The target is FeoA, a small protein of the bacterial ferrous iron transport system, here from Eubacteriales. The site combines a hydrophobic helical patch, an adjoining strand and a loop bearing a tryptophan. The binder is a nanobody of 121 residues.

Target sequence: MSLNKVEKGKYYKIKSVPDMDILKSLGVRENDTVFKKHTYIWGGPTLLEIDSREIAISNAIASSISVEESEVA

Starting nanobody: QVQLQESGGGLVQAGGSLRLSCAASGRTSSIYTFGWFRQAPGTEREFVAAIRWSTGSTYYADSVKGRFTISIDKAKNTVYLQMNSLKPEDTAVYYCAAWDRIYGDVGKLYWGQGTQVTVSS

A model of the two together, with the target as the first chain:
């Protein structure tokens, strides 16, 4: 499932990410867990929480990240 | 870092008007979108309006279309929310938000501390 399309308010395990150093440095990488807070309809952002940090990514980047639902962080 | 300061909240009778202001300071050069959100007690924070800084393009929640207007004053780094025809259901703490795209498609959403709007019947 694409991260920008999945339900907010849940934890997700990352299955694939684009090869971008900024994502890796922020903890958005394969097998890590993120919490999806929101996707805003006005072109972004998709709002994530990782280790108590809030990160805003564009809908383009969020659509390129695939995830599966996780029950734990 | 971006700091946001809301002002202009208060008590108003139904049918009345208020104008909220949100002044942005700090590193504001990469802000892409300003927005207004609101939260009533016991509810989630909900989207109200947003404006794209560079183009002035605006977006509104259906519940406020035709009644609220978002605008910017670029010289003052300030975003406004003109709220007309206010209803009791508009009562909430109103938060300013700024989507700072520090590095292209990745960044941070900054929040103000909120200003209370109370609409009495």

Numbering runs sequentially along each chain, without an antibody scheme. All structures and effects described here are computed, and none has been confirmed by experiment. Each step mutates the baseline, the best nanobody so far, and is judged against it.

Step 1. Binder T33 in CDR1 rests on target W42. In CDR3, W99 touches target G44, P45, A56 and S58, while D105 hydrogen-bonds to S58 and touches I61. What do T33→I, W99→Q and D105→N do together?

Prediction: The combination is deleterious, and no reliable pose emerges. Glutamine may poorly replace the broad tryptophan ring, but any of the three mutations could be responsible.

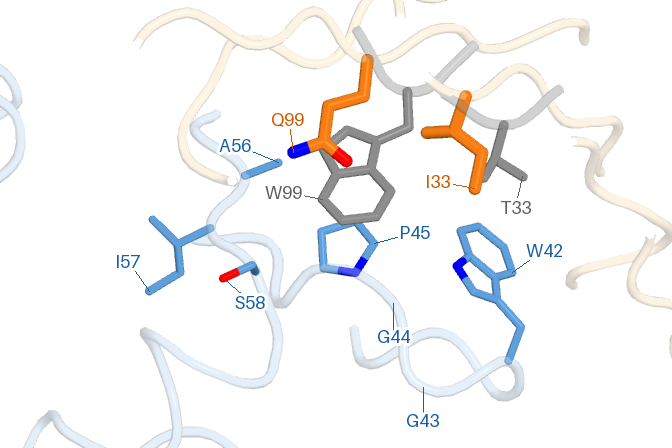
W99→Q and T33→I near target W42, P45, A56 and S58, with old side chains gray, new ones orange and target residues blue. In every panel, a dashed line is a polar contact in that particular model; only those that persist from model to model count as bonds in the text.

Step 2. How does the nanobody fare with W99→V, at the contact with target P45 and A56, and D105→F, at the hydrogen bonds to target S58?

Prediction: This pair is deleterious, leaving the binding mode uncertain. Valine offers less surface and phenylalanine has no hydrogen-bonding side chain, so either might cost contacts.

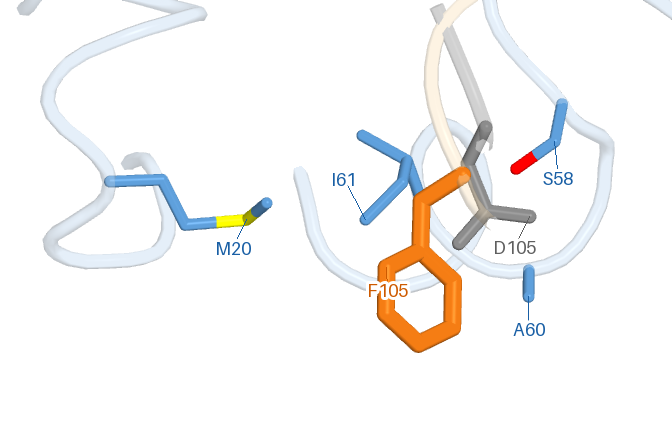
D105→F beside target M20, S58 and I61.

Step 3. Binder V106 in CDR3 lies against target I22 and I57. What follows from V106→W, together with W99→L beside target P45?

Prediction: The effect is deleterious, with no dependable model of the complex. Tryptophan may be too bulky for this patch, though the change at 99 clouds that inference.

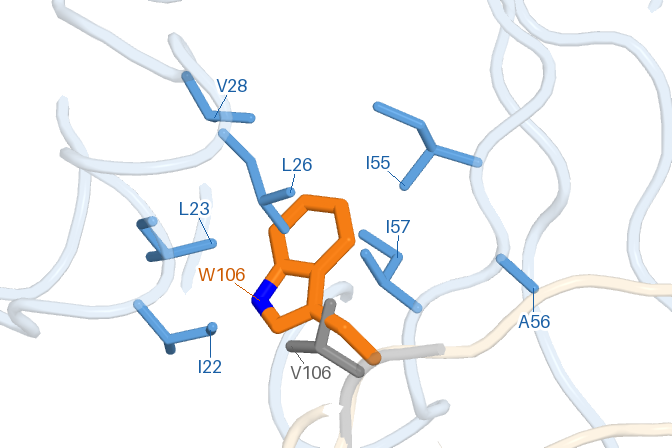
V106→W among target I22, L23, L26 and I57.

Step 4. Binder R52 in CDR2 hydrogen-bonds to the backbone of target W42, and D105 to target S58. What happens with R52→F and D105→W?

Prediction: The two rings are jointly deleterious, and the pose is unresolved. Neither is likely to reproduce the polar contact it replaces.

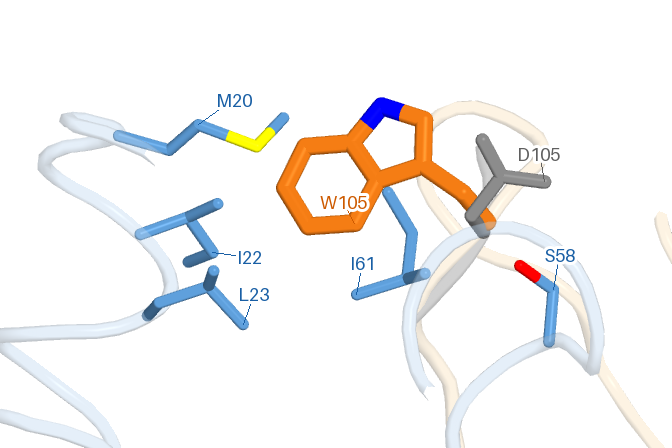
D105→W near target I22, S58 and I61.

Step 5. Binder T33 touches target W42, while K108 in CDR3 only grazes target E54 and A56. What is the effect of T33→L with K108→E?

Prediction: The pair is beneficial and becomes the baseline. L33 reaches target P45 as well as W42. E108 lies against target R53 and I55 and forms a salt bridge with that arginine, so the charge reversal plausibly helps, though it is not tested alone.

Elsewhere, binder L109 gains a backbone hydrogen bond with target E54, and I102 meets target I22. Binder W99 trades target G44, A56 and S58 for Y40.

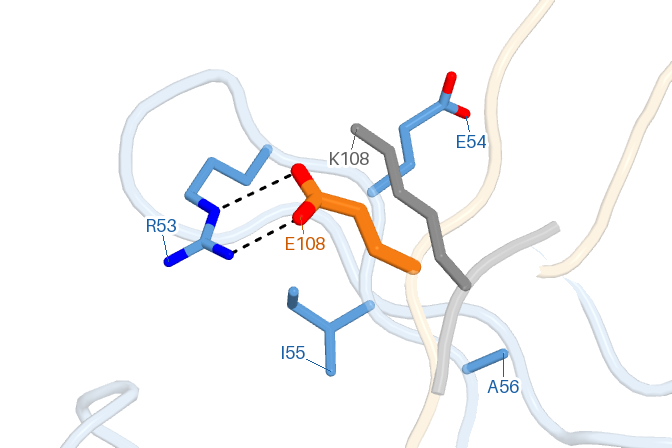
K108→E beside target R53, E54, I55 and A56.

Step 6. In CDR3, Y103 touches target I22, D105 bonds to S58, and G107 shares a backbone hydrogen bond with A56. What comes of Y103→F, D105→S and G107→F?

Prediction: Together they are deleterious. The binder cannot be placed with confidence, so contacts offer no explanation.

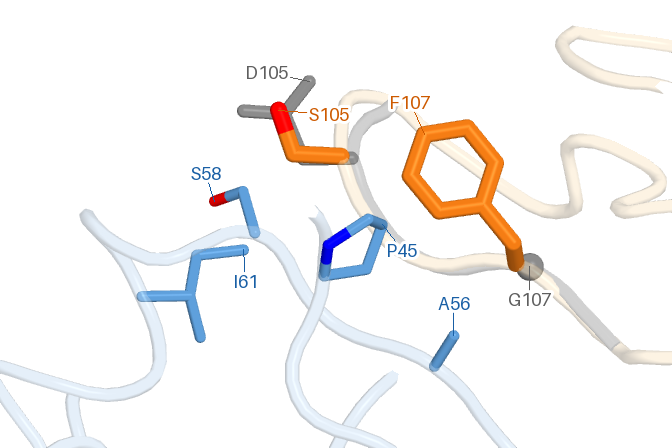
D105→S and G107→F near target A56, S58 and I61.

Step 7. Binder V106 still sits against target I22 and I57. What does V106→A do by itself?

Prediction: It is strongly deleterious, and no convincing pose remains. Removing just two methyl groups probably leaves the hydrophobic patch underfilled.

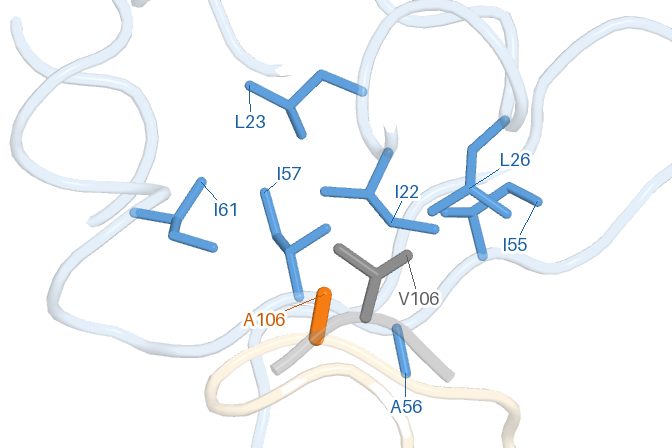
V106→A among target I22, L23, I57 and I61.

Step 8. Binder W99 now leans on target Y40, and G107 bonds to the backbone of target A56. How do W99→R and G107→L change matters?

Prediction: They are beneficial, and both are carried forward. R99 lies against target W42 and hydrogen-bonds to its backbone, while L107 keeps the bond to A56. Arginine may suit this spot because it combines a long packing surface with a hydrogen-bonding tip.

The surroundings shift too. Binder F37 gains target I41 and W42, and binder A97 gains W42. Binder F47 and Y59 lose W42, and L109 leaves target L47.

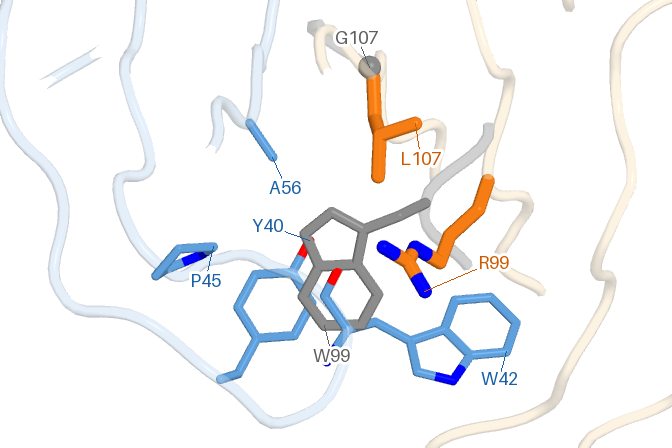
G107→L and W99→R near target Y40, W42 and A56.

Step 9. Binder V106 now contacts target I57, while L109 in CDR3 touches target W42 and E54 and bonds to the E54 backbone. What about V106→A with L109→V?

Prediction: The result is strongly deleterious, without a trustworthy pose. Alanine at 106 has already had this effect alone, so little can be inferred about valine at 109.

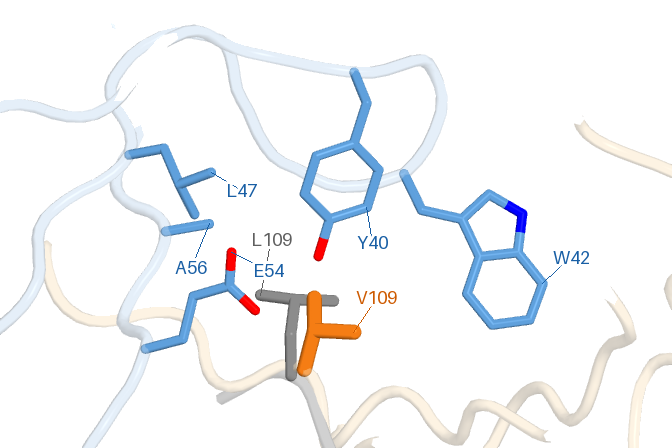
L109→V, laid onto the earlier design's pose, near target W42, L47 and E54.

Step 10. What does L109→I do alone, at that same contact with target W42 and E54?

Prediction: The swap is beneficial and joins the baseline. I109 keeps the backbone bond and packing with target E54 but no longer rests on W42. These contacts do not explain the gain. Isoleucine's preference for extended backbone might help it pair with the target strand.

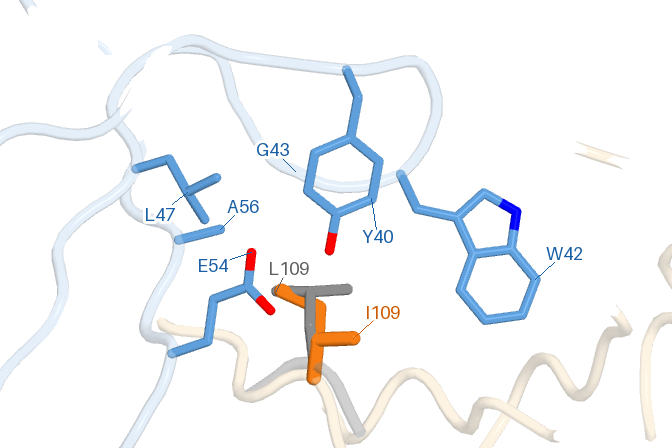
L109→I near target W42, L47 and E54.

Step 11. Binder L107 and I109 bond to the backbones of target A56 and E54, and E108 pairs with target R53. What results from L107→G, E108→L and I109→L?

Prediction: This set is strongly deleterious, and the pose becomes uncertain. It undoes two mutations from beneficial steps and removes the charge needed for the salt bridge, all of which may contribute.

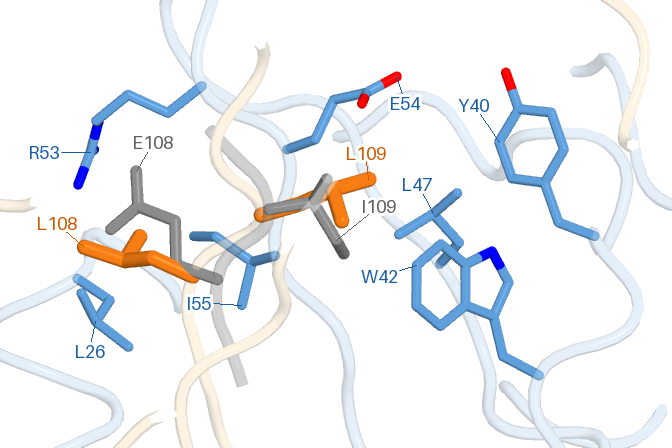
I109→L and E108→L beside target R53, E54 and I55.

Step 12. Binder L33 rests on target W42. How does L33→I compare?

Prediction: This single mutation is strongly deleterious. I33 still touches W42, so the contacts alone do not account for the loss. Branching close to the backbone may fit the ring, or the surrounding nanobody, less well.

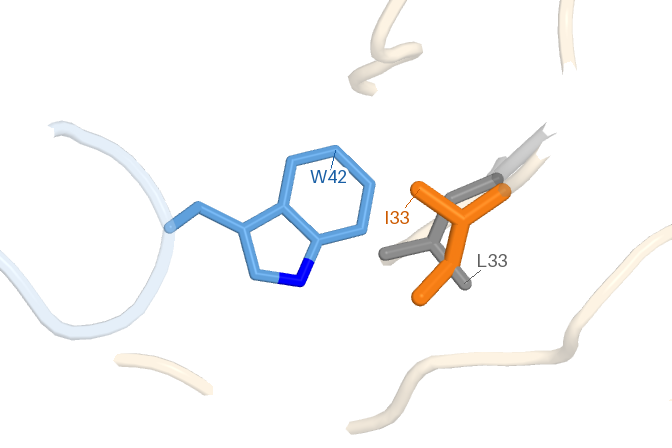
L33→I beside target W42.

Step 13. Binder R99 packs against and bonds to target W42, and I109 does likewise with target E54. What happens with R99→N and I109→N?

Prediction: The asparagines prove strongly deleterious, yielding no reliable complex. Short polar side chains probably lack both arginine's reach and isoleucine's packing surface.

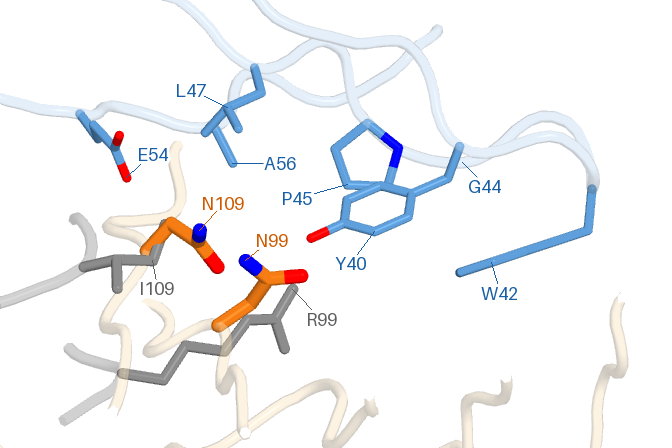
I109→N and R99→N near target W42, L47 and E54.

Step 14. In CDR3, I102 touches target I22 and L26, and V106 touches target I57. What do I102→L and V106→I bring?

Prediction: The pair is beneficial and is kept. L102 retains only target L26, while I106 spans target I22, L23, I57 and I61. Its extra carbon plausibly fills the patch better, although L102 may share the credit.

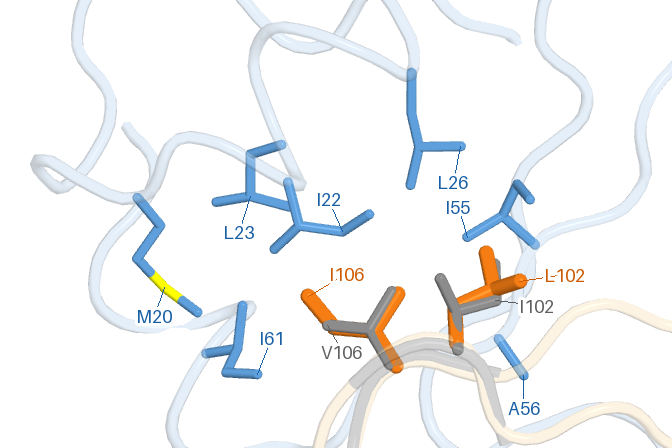
V106→I and I102→L among target I22, L23, L26 and I61.

Step 15. Binder W53 in CDR2 and G104 in CDR3 have no persistent target contact, while D105 touches and hydrogen-bonds to target S58. What follows from W53→R, G104→E and D105→G?

Prediction: The trio is beneficial and forms the new baseline. Binder R53 still has no lasting contact, E104 just brushes target I61, and G105 makes a backbone-to-backbone hydrogen bond with target S58. Glycine's flexibility may ease that pairing, but no mutation here is isolated.

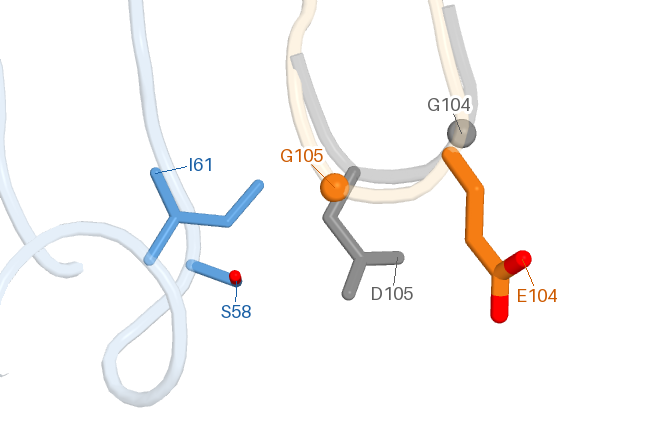
D105→G and G104→E near target S58 and I61.

Step 16. Binder G35 in CDR1 grazes target W42, and I106 nestles against target I22, L23 and I61. What is the effect of G35→I with I106→L?

Prediction: These mutations are strongly deleterious, with no secure pose. Isoleucine could crowd W42, or leucine could fit the helical patch poorly.

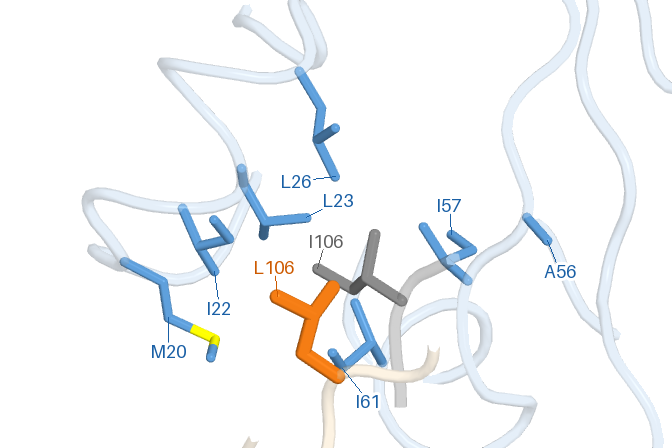
I106→L among target I22, L23, I57 and I61.

The best design overall comes from step 15. It is predicted to be far better than the start, with a confidently modelled interface.

Final nanobody: QVQLQESGGGLVQAGGSLRLSCAASGRTSSIYLFGWFRQAPGTEREFVAAIRRSTGSTYYADSVKGRFTISIDKAKNTVYLQMNSLKPEDTAVYYCAARDRLYEGILEIYWGQGTQVTVSS

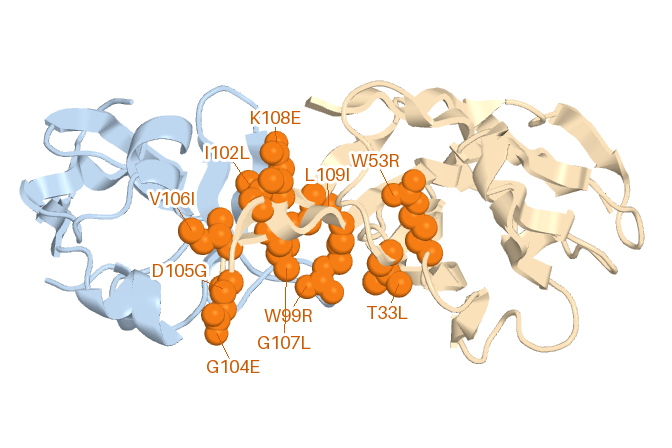
The final complex, with the target pale blue, the binder pale orange and side chains that differ from the start as orange spheres.

The predictions favor a binder that holds three parts of FeoA. Around target W42, they favor leucine at binder 33 and a long, hydrogen-bonding arginine at 99, supported by F37, A50 and A97. Framework residues F37 and W111 also cover target Y40.

Along the target strand, they favor backbone pairing of binder 105, 107 and 109 with S58, A56 and E54. Glycine, leucine and isoleucine fill these positions, with an acidic residue at 108 facing target R53.

On the helical patch, they favor a medium-sized, branched hydrophobe at binder 106, with isoleucine reaching target I22, L23 and I61. Binder L102 covers target L26, and Y103 covers M20 and I22.

The clearest things to avoid are alanine at 106 and isoleucine at 33, each predicted to be strongly deleterious alone. Aromatic rings at 105 to 107, asparagine at 99 and 109, loss of the acid at 108 and added bulk at 35 also appear unfavorable, though only tested alongside other mutations.